The target is the hemerythrin HHE cation-binding protein from Pseudomonadota, possibly a single domain of it.

Target sequence: MKRSPVLLTLSREHHRALVLALRIARCHDGAGQAALRHSVPRIFRDELVPHFQEEEQGVLPQLVMAGESALVQRTLEEHRQMRDLVARLESGDLSSLKPFAILLKAHIQFEERELFATAQAVLPSHYLDQHD

Starting minibinder: EESEEKKLIKIFFKLAELYRNGDPRNYKYIVKAFEKLYKELKEKFKDSESYPLIAILRTLIKIADKKLQ

Backbone model:
Amino acid sequence: MKRSPVLLTLSREHHRALVLALRIARCHDGAGQAALRHSVPRIFRDELVPHFQEEEQGVLPQLVMAGESALVQRTLEEHRQMRDLVARLESGDLSSLKPFAILLKAHIQFEERELFATAQAVLPSHYLDQHD
Amino acid sequence: EESEEKKLIKIFFKLAELYRNGDPRNYKYIVKAFEKLYKELKEKFKDSESYPLIAILRTLIKIADKKLQ
């Protein structure tokens, strides 16, 4: 099933985020984790935060208007949890790396399988067919 | 103890539910409540980019203002 342009844009950004989650999950040595301590917050700020903001300013308000408040609440809570984990990582807590990777992968799966599938089914076509 | 953020999230979703139920007599009061919540969030959380509820509220107020016109 092909997705509308609004959701395709968001889905393409998920590919890069999954690559990041995989890089973290495959890193088992201290030197690599120390390097990720610096690169993960930078990638999060430059790529994931804008992605979250796009969702928060576009599809999530539309889903609230469509009555999908439970899905929106879960999305916002997972966004908040990831922001908290990155803040802990920035403060030097390397133990937040693996939880962040696990949450990021699960969050992307939730968005693809549940959030975006619901958005495609219930949101008006004139919103979904917008092009960036 | 429940955080200030969690309390405001609960208020937001309650207002969204009331707005969605579609009673036109309530629309202007609910929009005013959204605006009040938006101002409270901005005052308490000065970095509005860090609190996604602010972005959602801004968008919902814009949508609701179009319906009132």
């Amino acid at each position: 099933m092909k997705r509308s342009p609004v959701l395709l844009t968001l889905s393409r950004e998920h590919h890069r985020a999954l690559v990041l989650a995989l890089r973290i999950a495959r890193c088992h040595d201290g030197a690599g984790q120390a390097a990720l301590r610096h690169s993960v917050p930078r990638i999060f700020r430059d790529e994931l935060v804008p992605h979250f903001q796009e969702e928060e300013q576009g599809v999530l308000p539309q889903l609230v208007m469509a009555g999908e408040s439970a899905l929106v609440q879960r999305t916002l809570e997972e966004h908040r949890q990831m922001r908290d984990l990155v803040a802990r990582l920035e403060s030097g807590d390397l133990s937040s790396l693996k939880p962040f990777a696990i949450l990021l992968k699960a969050h992307i799966q939730f968005e693809e399988r549940e959030l975006f599938a619901t958005a495609q089914a219930v949101l008006p076509s004139h919103y979904l067919d917008q092009h960036d | 103890e429940e955080s200030e953020e969690k309390k405001l999230i609960k208020i937001f979703f309650k207002l969204a539910e009331l707005y969605r139920n579609g009673d036109p007599r309530n629309y202007k009061y609910i929009v005013k409540a959204f605006e009040k919540l938006y101002k409270e969030l901005k005052e308490k959380f000065k970095d509005s980019e860090s609190y996604p509820l602010i972005a959602i509220l801004r968008t919902l107020i814009k949508i609701a203002d179009k319906k009132l016109q």

All structures and outcomes here are computed predictions of binding, and none comes from an assay.

## Trial 1: K10Q

K10Q is computed to be neutral, so the starting sequence remains the working design. Binder K10, in helix 1, has no lasting contact with the target. The mutant cannot be docked reliably, leaving the role of Q10 unclear.

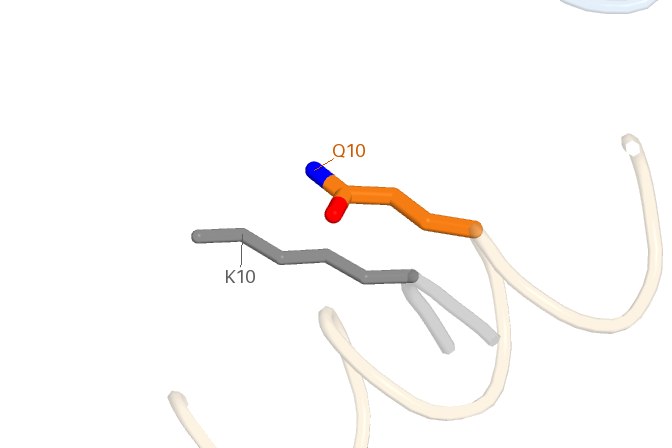
Binder K10Q, with the old side chain in gray and the new in orange; target residues, blue in these close-ups, are too distant to appear here. Dashes in these pictures mark polar contacts in a single prediction; the text follows the consensus of the predictions, so the two can differ.

## Trial 2: R20N, T59L

R20N with T59L makes no appreciable computed difference and is not kept. Binder R20 (helix 1) rests against target loop residue G67, while T59 (helix 3) contacts target P61 and hydrogen-bonds to the backbone of target Q57. Leucine cannot make that side-chain bond, but the mutant's pose is too uncertain to interpret.

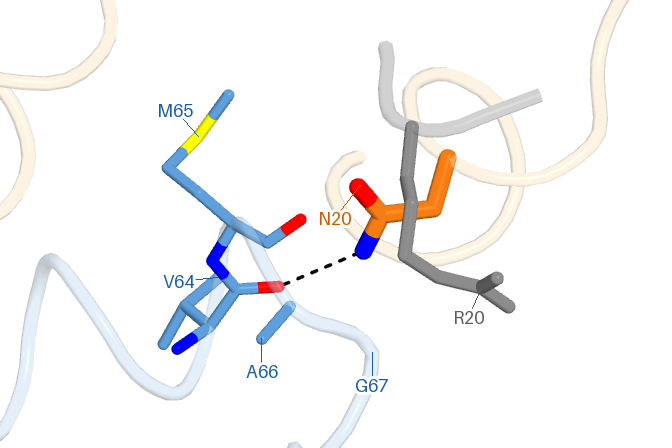
Binder R20N beside target V64, M65, A66 and G67.

## Trial 3: I9E

I9E is computed to be strongly favorable and enters the working design. The helix 1 isoleucine has no regular target contact, whereas the glutamate just grazes target L76 and R80. A negative charge near that arginine may help, although no salt bridge is modelled and such light contact hardly explains so large a gain.

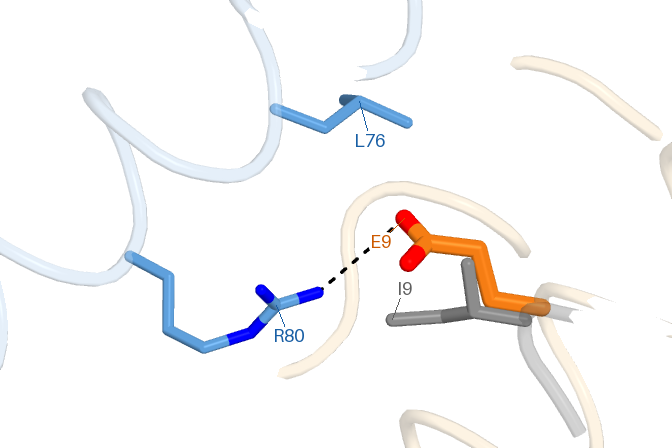
Binder I9E with target L76 and R80.

## Trial 4: E9M, I56V, L60R

Together, E9M, I56V and L60R are computed to be strongly unfavorable and are dropped. In helix 3, binder I56 lies against target E56, P61 and L76, and binder L60 against target P61 and M65. No dependable pose emerges for the mutant. Undoing the helpful E9 and pushing arginine into a nonpolar patch are both plausible causes.

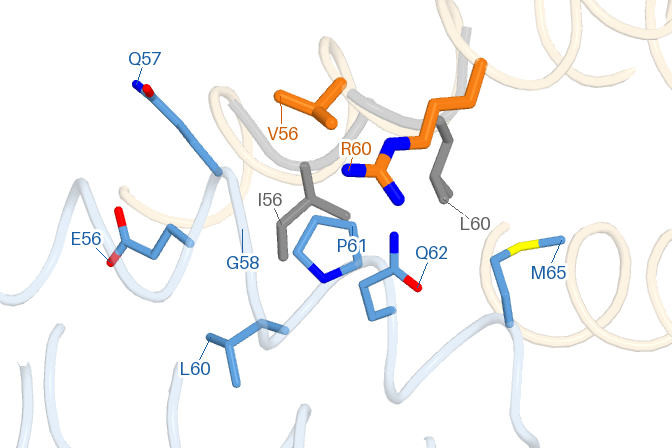
Binder I56V and L60R near target E56, Q57, L60, P61 and M65.

## Trial 5: Y19F, P52G, I56E

Y19F, P52G and I56E give a strongly unfavorable computed result, leaving the working design unchanged. Binder Y19 (helix 1) normally meets target M65, and P52 (helix 3) meets target E56 and L76. The mutant's placement is uncertain. I suspect the new glutamate, which would sit among nonpolar side chains and near the like charge of target E56, but it is not tested alone.

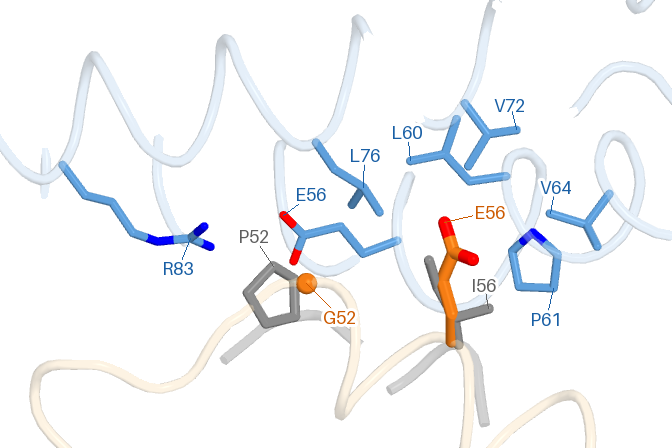
Binder I56E and P52G around target E56, P61, L76 and R83.

## Trial 6: I56V, L60I

The pair I56V and L60I is computed to be favorable and is carried forward. Binder V56 keeps its contacts with target E56, P61 and L76, while I60 adds target V64 to P61 and M65. Binder Y51 and P52 now reach target R80, though P52 leaves target L76.

These branched, nonpolar side chains seem to fit the patch well. Since I56V also appears in trial 4, valine here is unlikely to explain that loss by itself.

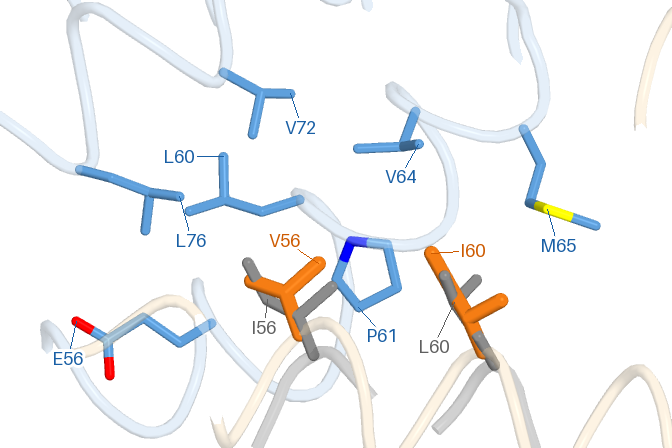
Binder I56V and L60I against target E56, P61, V64, M65 and L76.

## Trial 7: L53F, A55L, V56F

L53F, A55L and V56F, all in helix 3, are computed to be unfavorable and are discarded. Binder F53 meets target L76 more fully, L55 contacts target Q57 instead of E56, and F56 spreads across target L60, P61, V64, V72 and L76.

Meanwhile, binder E49 loses its hydrogen bonds to target Q53 and R83, and binder R20 leaves target A66. The added bulk may shift the helix, so more contact need not mean a better fit.

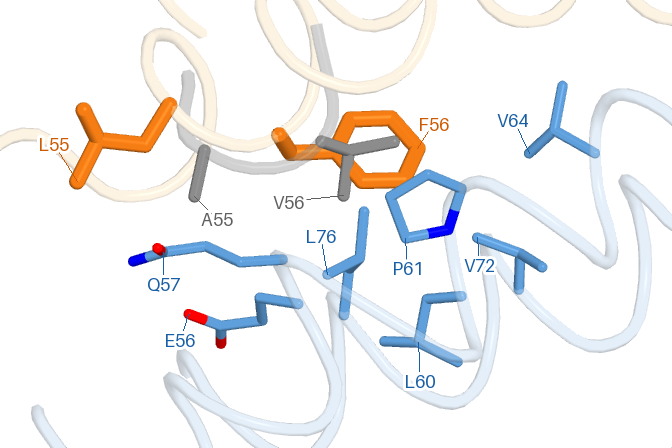
Binder V56F and A55L with target E56, Q57, L60, P61, V64, V72 and L76.

## Trial 8: F13Y, T59G

Combining F13Y with T59G is computed to be favorable, and both join the working design. In helix 1, binder F13 contacts target S69, V72 and Q73, while Y13 keeps only Q73. G59 gives up threonine's hydrogen bond to target Q57 and only skims Q57 and P61.

Binder I63 gains target P61 and Q62, perhaps because glycine lets helix 3 settle closer. The E49 bonds and R20 contact lost in trial 7 disappear here too, so they probably do not explain that outcome.

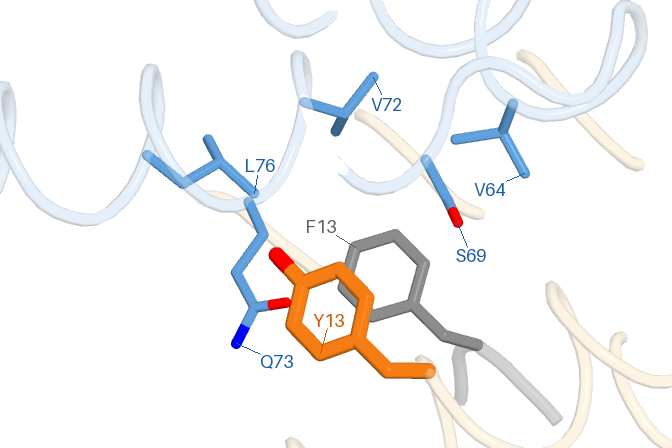
Binder F13Y near target V64, S69, V72, Q73 and L76.

## Trial 9: F12M, P24R, K46H

F12M, P24R and K46H are adopted, as the set is computed to be favorable. Binder position 12 (helix 1) loses its contact with target V64, and neither position 24 (helix 2) nor 46 (a loop) engages the target before or after.

The gains lie elsewhere: binder Y13 reaches target V64, R20 regains target A66, and F34 meets target M65. This suggests an indirect adjustment that cannot be assigned to one mutation.

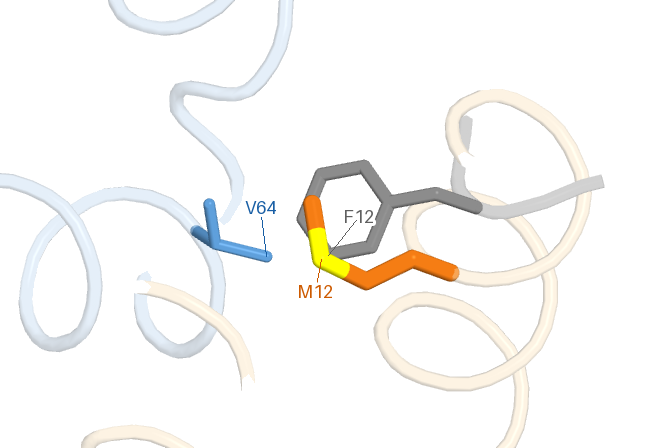
Binder F12M next to target V64.

## Trial 10: M12F, V56F

M12F plus V56F is computed to be strongly unfavorable and is set aside. Binder M12 has no persistent target contact, but V56 sits against target E56, P61 and L76 and shares a backbone hydrogen bond with E56. The mutant yields no trustworthy pose. Both sets containing F56 lose ground, which suggests crowding, though restoring F12 may contribute.

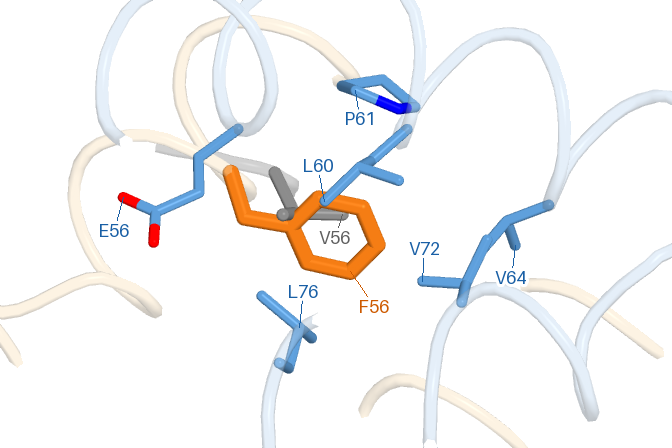
Binder V56F among target E56, L60, P61, V64, V72 and L76.

## Trial 11: K39R, L53V

With K39R and L53V, the computed outcome is essentially unchanged, and the working design stands. Binder position 39 (helix 2) stays off the target, and either residue at 53 only brushes target L76. Binder V56 picks up target L60 but loses its backbone bond to target E56.

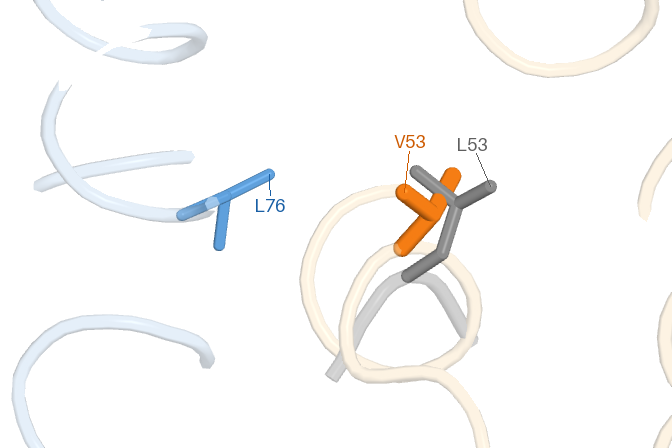
Binder L53V beside target L76.

## Trial 12: Y19I, G59F

Y19I and G59F are computed to be unfavorable as a pair and are not retained. Binder I19 still reaches target M65, and F59 presses against target Q57 and P61. However, binder F34 loses target M65, A55 loses target E56, and V56 loses its backbone bond. A ring at 59 may prop helix 3 away, though losing the ring at 19 could also matter.

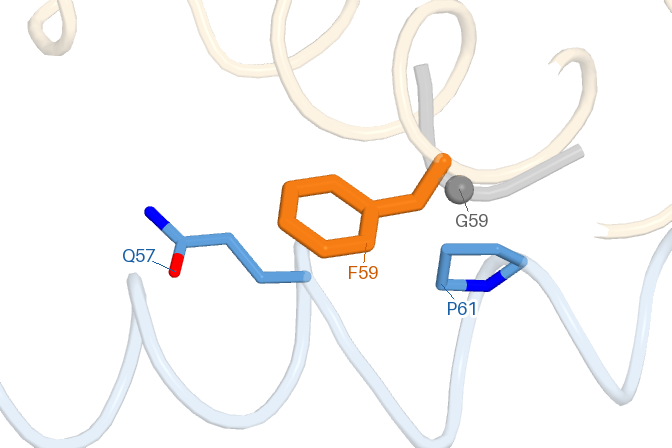
Binder G59F with target Q57 and P61.

## Trial 13: Y19F, E49D

A favorable result is computed for Y19F with E49D, which becomes the working design. Binder F19 keeps target M65, and loop position 49 makes no lasting contact either way. Binder V56 gains target L60, while F34 leaves target M65.

Phenylalanine is a sensible partner for methionine, but the contacts do not clearly explain the gain. Y19F now looks an unlikely culprit in trial 5.

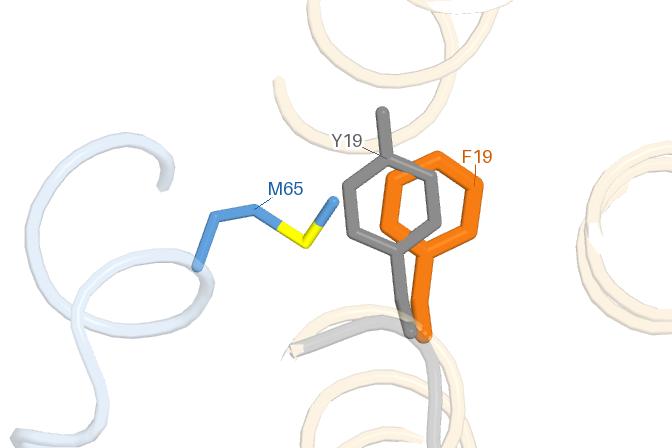
Binder Y19F against target M65.

## Trial 14: F19V, P52G

F19V with P52G is computed to be unfavorable, so neither stays. Binder V19 still contacts target M65, now joined by binder R20. Where P52 rests on target E56, glycine only grazes target E56, L76 and R83. Both mutations remove nonpolar surface, and glycine may loosen the start of helix 3.

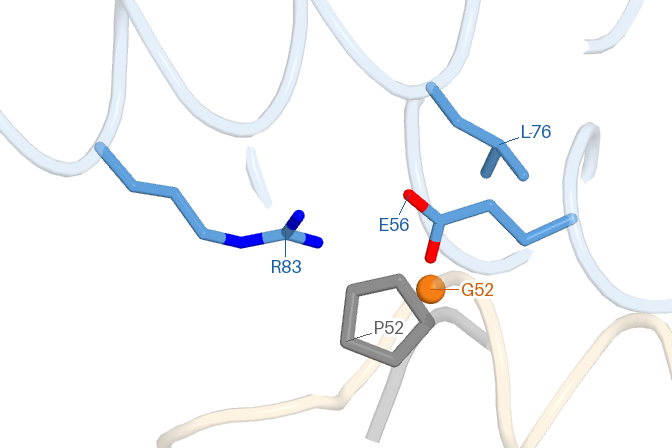
Binder P52G near target E56, L76 and R83.

## Trial 15: D23N

The computed effect of D23N is negligible, and it is left out. Neither side chain engages the target from this binder loop, so its charge seems unimportant. Binder V56 loses target L60 without evident cost.

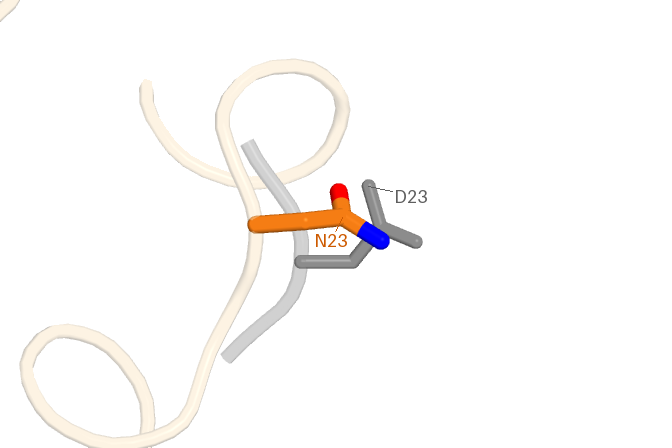
Binder D23N, with no target residue close enough to draw.

## Trial 16: E2R, K10Q

E2R and K10Q are computed to be neutral overall and are not adopted. Neither original residue holds the target. Near the binder's N-terminus, R2 now forms a salt bridge with target E77, and Q10 hydrogen-bonds to target Q73. R2 also lies against the positive target R80, and that repulsion may offset the new bonds.

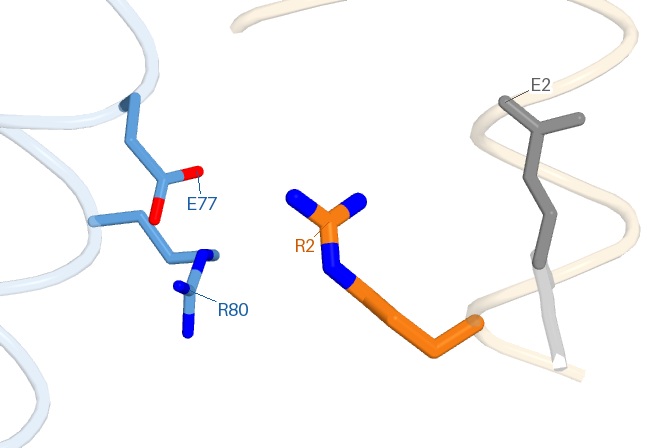
Binder E2R with target E77 and R80, the old binder overlaid on the new pose.

## Trial 17: E2R, K66N

Pairing E2R with K66N is likewise computed to be neutral, and the working design is unchanged. Binder R2 again sits against target R80, this time without the salt bridge to target E77, so that bond looks unreliable. Binder position 66 (helix 3) stays clear of the target.

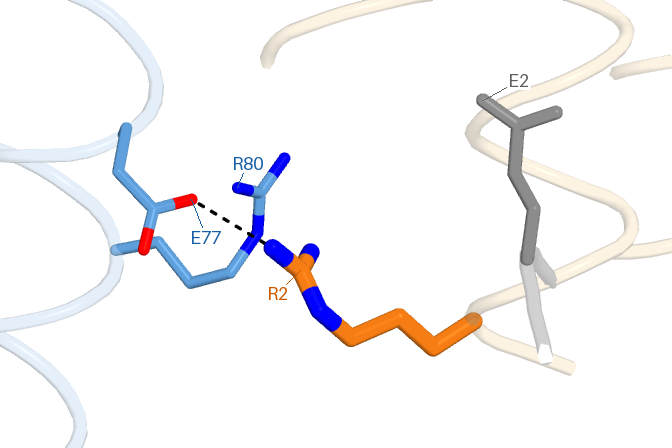
Binder E2R near target E77 and R80, with the old binder superimposed on the new pose.

## The design and what the target prefers

The best design overall comes from trial 13. It carries I9E, F12M, F13Y, Y19F, P24R, K46H, E49D, I56V, T59G and L60I, has a confidently modelled interface, and is computed to be far more favorable than the start.

Final sequence: EESEEKKLEKIMYKLAELFRNGDRRNYKYIVKAFEKLYKELKEKFHDSDSYPLIAVLRGIIKIADKKLQ

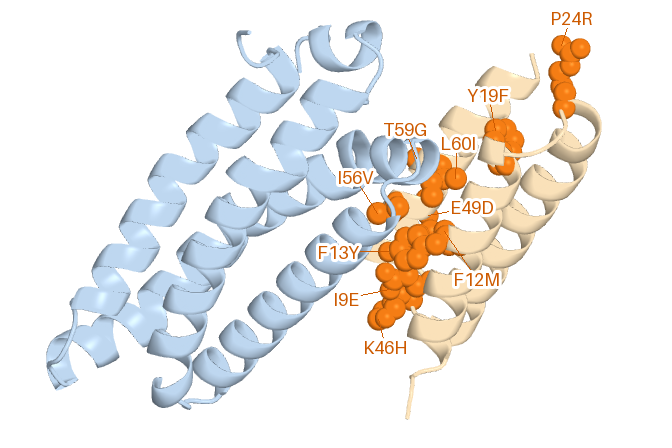
The final complex, with the target in pale blue, the binder in pale orange and the side chains that differ from the start as orange spheres.

The predictions favor compact nonpolar side chains on binder helix 3. V56, I60 and I63 cover the target patch formed by L60, P61, V64, M65 and L76. P52 and A55 lie against target E56, which also shares a backbone hydrogen bond with V56, and glycine suits position 59.

On helix 1, they favor aromatics at 13 and 19. Y13 contacts target V64, S69 and Q73 and hydrogen-bonds to the Q73 backbone, while F19 meets target M65. Binder R20 rests on target A66 and G67, and binder K6 forms a salt bridge with target E77. Glutamate at 9, near target R80, is the only mutation shown to help on its own.

The predictions argue against bulky rings at binder positions 56 and 59, charges at 56 and 60, glycine at 52 and aliphatic replacements at 19, although each appears only alongside other mutations. Extra polar bonds at the edge of the interface bring no predicted gain here.